# A nanobody against the HigA antidote protein

This site on the HigA family addiction module antidote protein poses a problem of mixed chemistry. Its helices and loops place nonpolar and aromatic side chains beside charged ones, so a binder must cover the former while leaving the latter either paired or exposed to water.

All structures and binding effects described here were inferred by computation, not observed in experiments.

Target sequence: MRKLKPVTPGELLREEFLIPMGLTQYGLAKEIGVPAQRIGDIVGGKRAITADTDLRLCRFFGLSNGYWLRAQAAYDTEVAEEALAKTLAKIRPWAGVPTHAGSRA

Starting nanobody: EVQLVESGGGLVQPGGSLRLSCAASVFSIYYSAGIGWVRRAPGKGEELVAYINPLAETTDYADSVKGRFTISADISKNTAYLQMNSLRVEDTAVYYCAKFLYGRPNFYSHWGQGTLVTVSS

This is the structural model for those sequences.
């Protein structure tokens, strides 16, 4: 199965909300009371979602609070997992009792 | 292009169970506005059956299936499932997997070819 590319919160906002609604970035910014540059930077992947922005977007779209923060966390984690794969493989999980250290081949 | 491939339909007796699968491609069901099931029975038009939005942590069900059907998603397989229990004759329909818009269960843009569920003795 082909693995799908992770999606930034900005891509999610643009592709799943703005484009289908016919809503411009400027129009969205006006509706939620933020500078248009903030929306443009988020869509362009240059700006992270803050709690302030998440709450404004969730209120406007009728989504559960934290929606955009969860999207950001998922994206950041997925990208970091790929980038850190070798580093993470060297970290031994803690088992509570050192049974894994005693049973390693 | 967005593709949704349904499977798992068939003939089953009243009181029986089926599990429908919807494999999505081109888009992530996690990084989306929601995925779910719509059905079309003779004479009834389209009815939302079940909807899931993993990011929003929300589900929604038609009143007629609440308590009997459960929608779920396996993000690693990019697949949604509909577990249908305690099936009734009136559940007979073609079931379509649908990609929803706006994070809401009443707007959708794409649907698959459908899978037939027949409930009869």
């Amino acid at each position: 199965m082909r693995k799908l590319k992770p999606v930034t919160p900005g891509e999610l906002l643009r592709e799943e909300f703005l484009i289908p609604m016919g809503l411009t970035q400027y129009g969205l910014a006006k509706e939620i009371g933020v500078p248009a540059q903030r929306i443009g930077d988020i869509v362009g992947g240059k700006r992270a979602i803050t709690a302030d922005t998440d709450l404004r977007l969730c209120r406007f779209f009728g989504l559960s609070n934290g929606y955009w923060l969860r999207a950001q966390a998922a994206y950041d984690t997925e990208v970091a997992e790929e980038a850190l794969a070798k580093t993470l493989a060297k970290i031994r999980p803690w088992a509570g009792v050192p049974t894994h250290a005693g049973s390693r081949a | 292009e967005v593709q949704l491939v349904e499977s798992g339909g068939g003939l089953v007796q009243p009181g029986g169970s089926l599990r429908l699968s919807c494999a999505a491609s081109v888009f992530s069901i996690y990084y989306s506005a929601g995925i779910g099931w719509v059905r079309r029975a003779p004479g009834k038009g389209e009815e939302l059956v079940a909807y899931i939005n993993p990011l929003a942590e929300t589900t929604d069900y038609a009143d007629s299936v609440k308590g009997r059907f459960t929608i779920s998603a396996d993000i690693s397989k990019n697949t949604a499932y509909l577990q249908m229990n305690s099936l009734r004759v009136e559940d007979t329909a073609v079931y379509y997997c649908a990609k929803f818009l706006y994070g809401r269960p009443n707007f959708y843009s794409h649907w698959g070819q459908g899978t037939l569920v027949t409930v009869s003795s």

Numbering runs sequentially along each chain, without an antibody scheme. Each nanobody mutant was built from, and compared with, the best design so far, called the incumbent.

## 1. p.Tyr31Trp/p.Tyr102Ile

With p.Tyr31Trp/p.Tyr102Ile, the modelled interaction became weaker. In CDR1, Tyr31 had rested against target Pro6, Val7 and Ala74 and hydrogen-bonded to Glu78. In CDR3, Tyr102 had covered target Pro20 and Met21 and bonded to the Pro20 backbone. Both hydroxyls were removed, but the mutant could not be placed reliably, leaving the cause open.

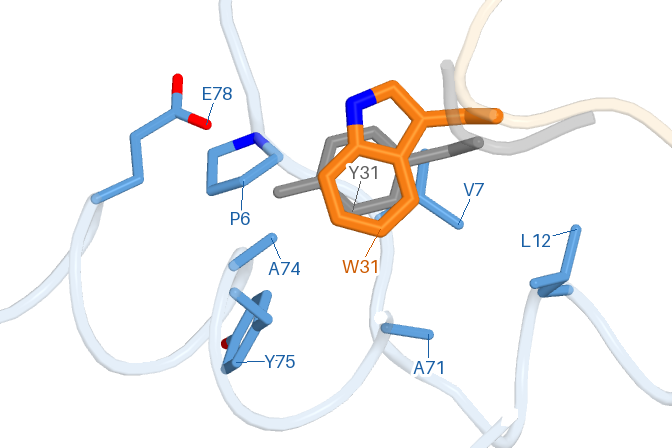
The p.Tyr31Trp edit, with the old side chain gray, the new one orange and target residues, including Pro6, Val7 and Glu78, blue. Dashes in these pictures mark polar contacts in a single prediction; the text counts only contacts that most of the models share.

## 2. p.Tyr102Leu/p.Gly103Leu

The pair p.Tyr102Leu/p.Gly103Leu weakened the modelled interaction. Binder Gly103 had only grazed target Phe17 and Leu63. Leucine there may have crowded or stiffened the loop, although no dependable pose emerged and the two effects could not be separated.

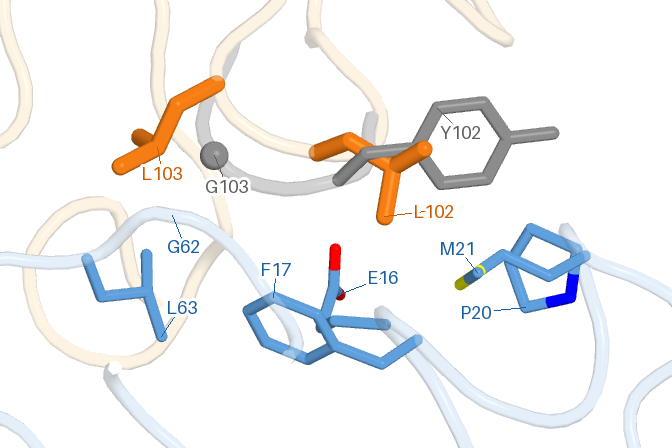
The p.Tyr102Leu/p.Gly103Leu edits with target Phe17, Pro20, Met21 and Leu63.

## 3. p.Ala33Lys

The single edit p.Ala33Lys gave a weaker modelled interaction. Binder Ala33 had sat just within reach of target Glu16, Phe17 and Tyr67. Lysine could in principle pair with the glutamate, but it may have been too long for the space; its placement was uncertain.

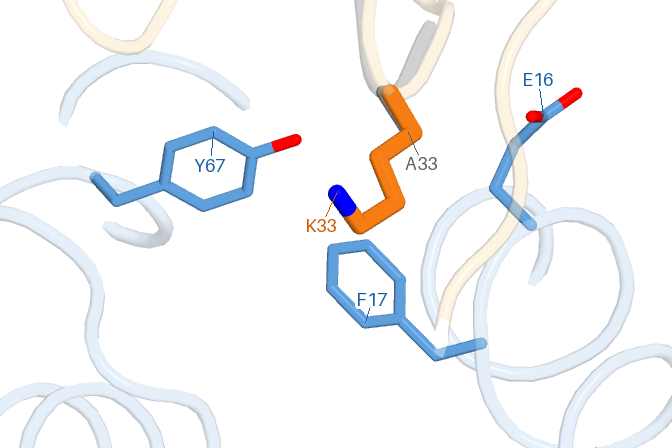
The p.Ala33Lys edit beside target Glu16, Phe17 and Tyr67.

## 4. p.Tyr31Asp

After p.Tyr31Asp, the modelled interaction was much weaker. No trustworthy pose was obtained, but the chemistry suggested a double cost. Aspartate lacked the ring that had covered target Pro6, Val7 and Ala74, and it replaced a hydrogen-bond donor with a negative charge near target Glu78.

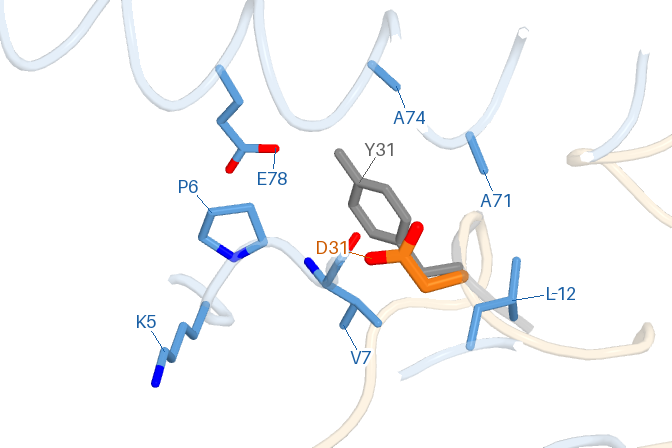
The p.Tyr31Asp mutant laid onto the incumbent's pose, with target Pro6, Val7, Ala74 and Glu78.

## 5. p.Tyr31Glu/p.Asn53Arg

Combining p.Tyr31Glu/p.Asn53Arg made the modelled interaction far weaker. An acid again replaced the binder's ring, which plausibly explained much of the loss. Arginine also added bulk and charge where Asn53 of CDR2 had brushed target Tyr67. The binding geometry was unresolved, and either edit could have contributed.

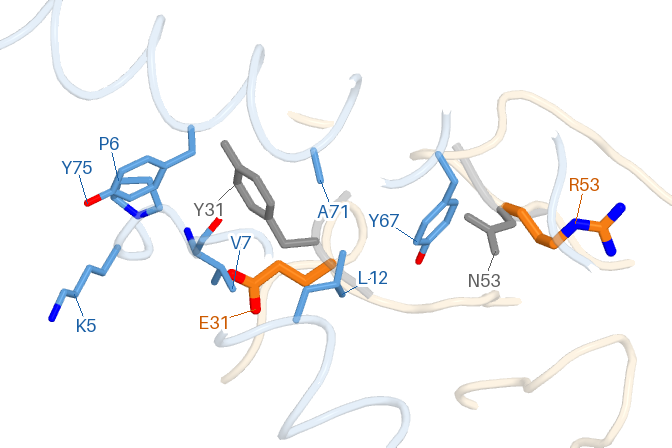
The p.Tyr31Glu/p.Asn53Arg mutant laid onto the incumbent's pose, with target Pro6, Val7 and Tyr67.

## 6. p.Ala33Ser/p.Glu57Leu

With p.Ala33Ser/p.Glu57Leu, the modelled interaction grew stronger, and both edits were carried forward. Binder Ser33 kept alanine's marginal contact with target Glu16, Phe17 and Tyr67, while binder Tyr31 gained packing against target Tyr75.

Leu57 lay against target Arg70, as the glutamate had. That glutamate had shown no salt bridge, so leucine may have better suited the arginine's hydrocarbon stem, although neither edit was tested alone.

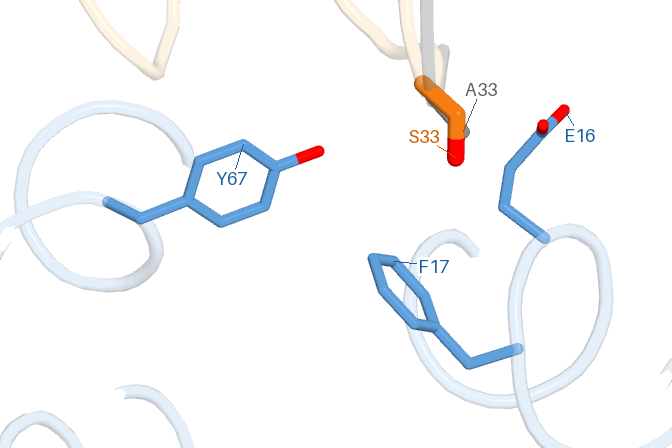
The p.Ala33Ser edit with target Glu16, Phe17 and Tyr67.

## 7. p.Tyr30Leu

The edit p.Tyr30Leu strengthened the modelled interaction and joined the incumbent. Binder Tyr30 had leaned on target Ala74, whereas leucine scarcely reached it. This reduced contact did not explain the gain.

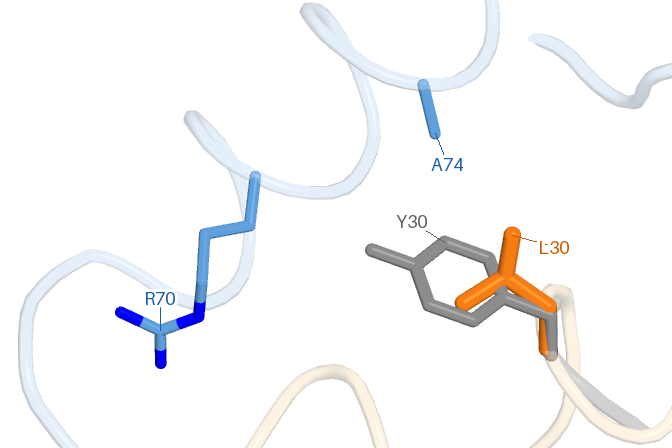
The p.Tyr30Leu edit near target Arg70 and Ala74.

## 8. p.Asn53Val/p.Leu55Met

The mutant p.Asn53Val/p.Leu55Met had a much weaker modelled interaction. Val53 still skimmed target Tyr67, and Met55 retained leucine's packing against target Tyr67, Arg70 and Ala71, along with its backbone hydrogen bond to Arg70. However, the backbone of binder Ser32 lost its bond to target Tyr67. Altered side-chain shapes in CDR2 may therefore have disturbed neighbouring CDR1.

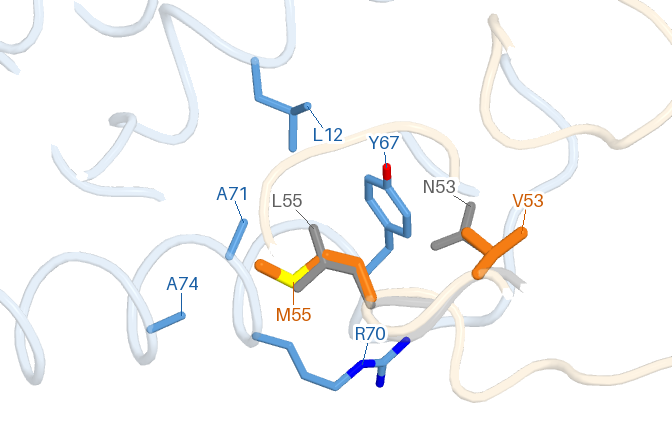
The p.Asn53Val/p.Leu55Met edits with target Tyr67, Arg70 and Ala71.

## 9. p.Ser33His

Introducing p.Ser33His left the modelled interaction weaker. In the current incumbent, Ser33 hydrogen-bonded to target Glu16. Histidine bonded to that residue's backbone and pressed against target Glu16 and Phe17, while binder Tyr102 gained a bond to the target Phe61 backbone.

Meanwhile, binder Tyr31 exchanged target Pro6 and Tyr75 for Leu12 and Ala71, and lost a bond to the Ala74 backbone. The larger residue seemingly won its own contacts by displacing a valuable neighbour.

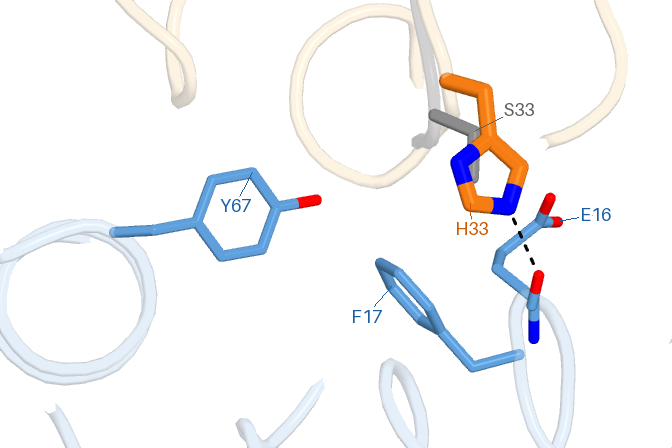
The p.Ser33His edit beside target Glu16, Phe17 and Tyr67.

## 10. p.Thr58Val/p.Tyr102Gly

The pair p.Thr58Val/p.Tyr102Gly produced a stronger modelled interaction and was retained. Binder position 58 had no persistent target contact before or after. Gly102 gave up tyrosine's contacts with target Pro20 and Met21 but kept a backbone-to-backbone hydrogen bond with Glu16.

Binder Leu101 and Phe107 gained packing against target Glu16 and Pro20, respectively, and binder Ser33 now bonded to Glu16 through its backbone instead of its side chain. Glycine may have let CDR3 settle differently, though Val58 could also have contributed.

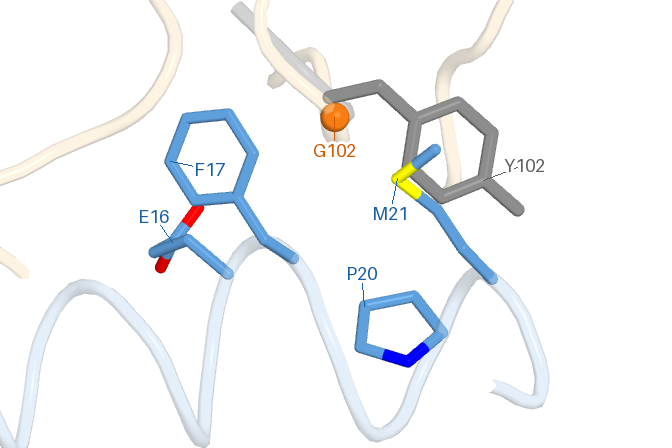
The p.Tyr102Gly edit with target Glu16, Phe17, Pro20 and Met21.

## 11. p.Ala56Trp

With p.Ala56Trp, the modelled interaction weakened sharply. Binder Ala56 had touched target Tyr67 and bonded through its backbone to Ser64. Tryptophan spread over target Leu63, Ser64 and Tyr67, and a side-chain bond to Ser64 replaced the backbone one. The close main-chain approach allowed by alanine probably mattered more than the added surface.

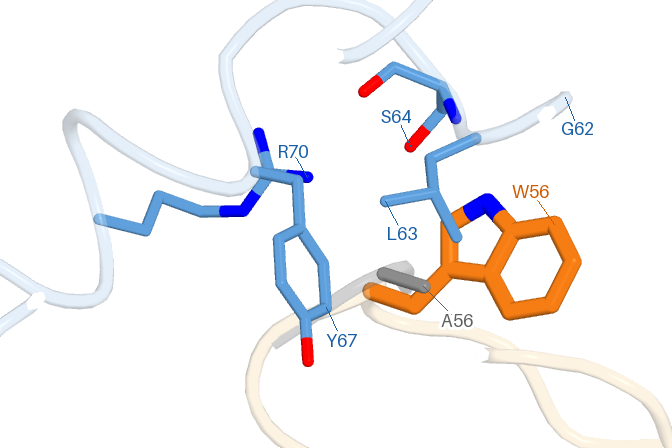
The p.Ala56Trp edit with target Leu63, Ser64 and Tyr67.

## 12. p.Leu30Phe/p.Leu55Gln

The edits p.Leu30Phe/p.Leu55Gln greatly weakened the modelled interaction. Phe30 restored packing against target Ala74, and binder Phe107 reached target Met21. Gln55 kept its contacts with target Tyr67 and Ala71 and its backbone bond to Arg70, even adding a bond to the Ala71 backbone, but it no longer packed against Arg70. Burying a polar amide may have been costly, as may returning a ring to position 30.

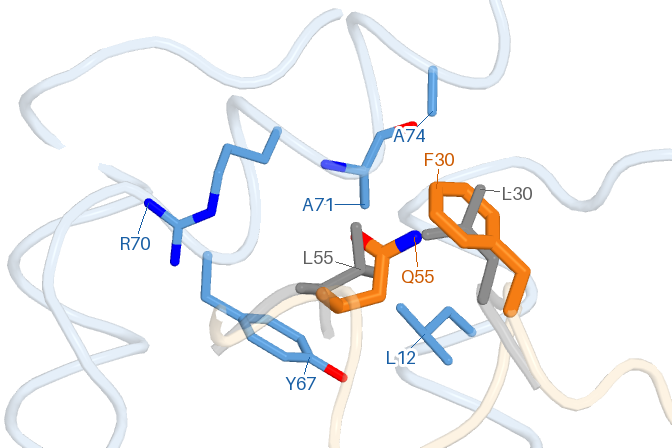
The p.Leu30Phe/p.Leu55Gln edits with target Tyr67, Arg70, Ala71 and Ala74.

## 13. p.Gly102Phe/p.Gly103Phe

For p.Gly102Phe/p.Gly103Phe, the modelled interaction came out weaker. Phe102 covered target Pro20 and Met21, and Phe103 met target Phe17, Met21, Phe61 and Leu63. Binder Ser33 regained its side-chain bond to target Glu16, but position 102 lost its backbone bond there. Binder Tyr31 also lost its packing against target Pro6 and Tyr75 and its bond to Ala74, suggesting that bulk in CDR3 had shifted the nanobody.

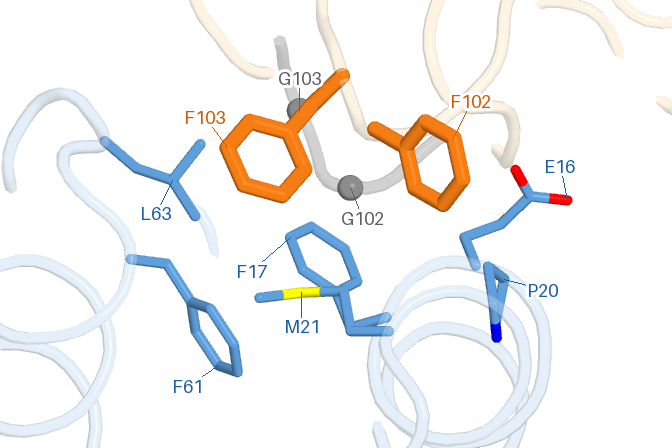
The p.Gly102Phe/p.Gly103Phe edits with target Phe17, Pro20, Met21, Phe61 and Leu63.

## 14. p.Tyr31Trp/p.Arg104Asp

Under p.Tyr31Trp/p.Arg104Asp, the modelled interaction got weaker. Trp31 still covered target Pro6, Val7 and Ala74, lay against Glu78 and bonded to the Val7 backbone. It lacked tyrosine's bonds to target Glu78 and Ala74 and its contact with Tyr75, losses that may have outweighed new contacts from binder Ser33 to target Glu16 and Phe17. Position 104 had no lasting target contact in either form, but its charge reversal could also have mattered.

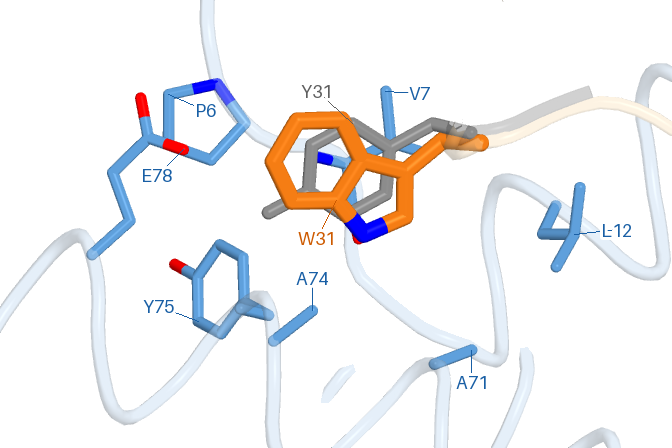
The p.Tyr31Trp edit with target Pro6, Val7, Ala74, Tyr75 and Glu78.

## 15. p.Phe27Val

The edit p.Phe27Val left the modelled interaction essentially unchanged and was not kept. Both side chains made only glancing contact with target Leu4, consistent with a peripheral position. Binder Ser33 gained a side-chain bond to target Glu16 without evident benefit.

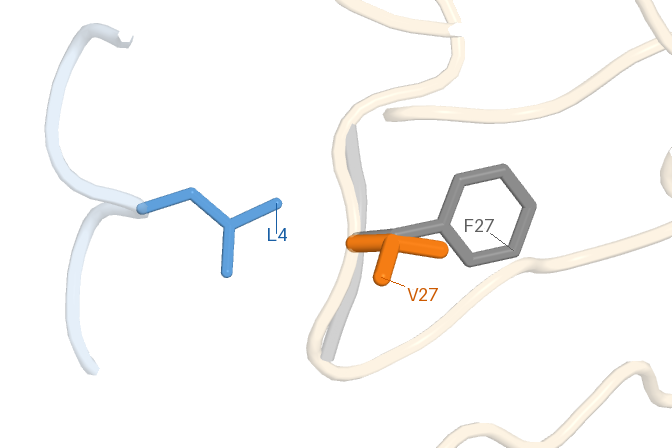
The p.Phe27Val edit near target Leu4.

## 16. p.Ser32Asp/p.Leu57Val

With p.Ser32Asp/p.Leu57Val, the modelled interaction became far weaker. Asp32 kept the backbone bond to target Tyr67 but brought its negative charge close to target Glu16. Binder Ser33 switched from a backbone to a side-chain bond with that glutamate and gained contact with target Phe17. Because Val57 still lay against target Arg70, repulsion seemed the likelier cause, though it was not isolated.

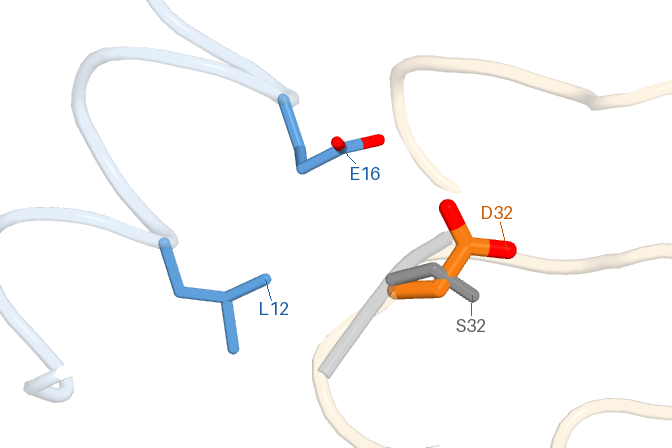
The p.Ser32Asp edit with target Leu12 and Glu16.

## The best design and what the target favors

Mutant 10, carrying p.Tyr30Leu/p.Ala33Ser/p.Glu57Leu/p.Thr58Val/p.Tyr102Gly, ranked highest in the series. Its modelled interaction was much stronger than that of the starting nanobody, and its interface was predicted with confidence.

Final sequence: EVQLVESGGGLVQPGGSLRLSCAASVFSILYSSGIGWVRRAPGKGEELVAYINPLALVTDYADSVKGRFTISADISKNTAYLQMNSLRVEDTAVYYCAKFLGGRPNFYSHWGQGTLVTVSS

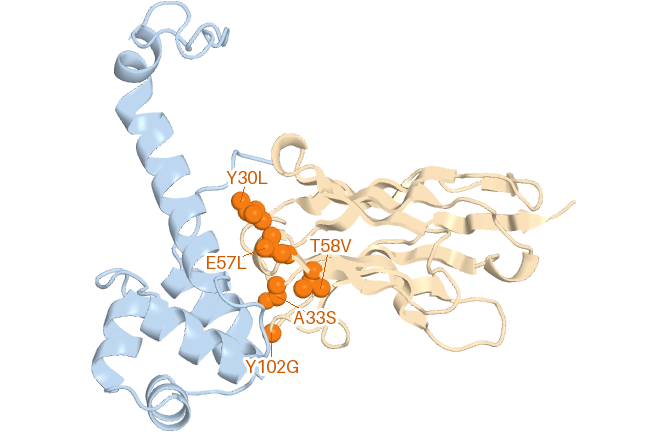
The whole final complex, with the target pale blue, the binder pale orange and side chains that differ from the start as orange spheres.

In CDR1, the predictions favored tyrosine at binder position 31, with its ring against target Pro6, Val7, Ala74 and Tyr75 and its hydroxyl available to Glu78. They preferred small, uncharged residues at 32 and 33, whose backbones bonded to target Tyr67 and Glu16, and leucine over tyrosine at 30.

In CDR2, they favored leucines at 55 and 57 around target Arg70, with a small Ala56 approaching target Ser64. In CDR3, the favored arrangement had Lys99 in a salt bridge with target Glu16 and both Leu101 and Phe107 against target Pro20, although none of these binder residues was varied. Glycines occupied 102 and 103.

The predictions argued against acids at binder positions 31 and 32, near the target's glutamates, and against bulk at 33, 56 and 103, with the evidence for 32 and 103 coming only from paired edits. Extra packing tended not to pay when it displaced binder Tyr31 or cost a backbone hydrogen bond.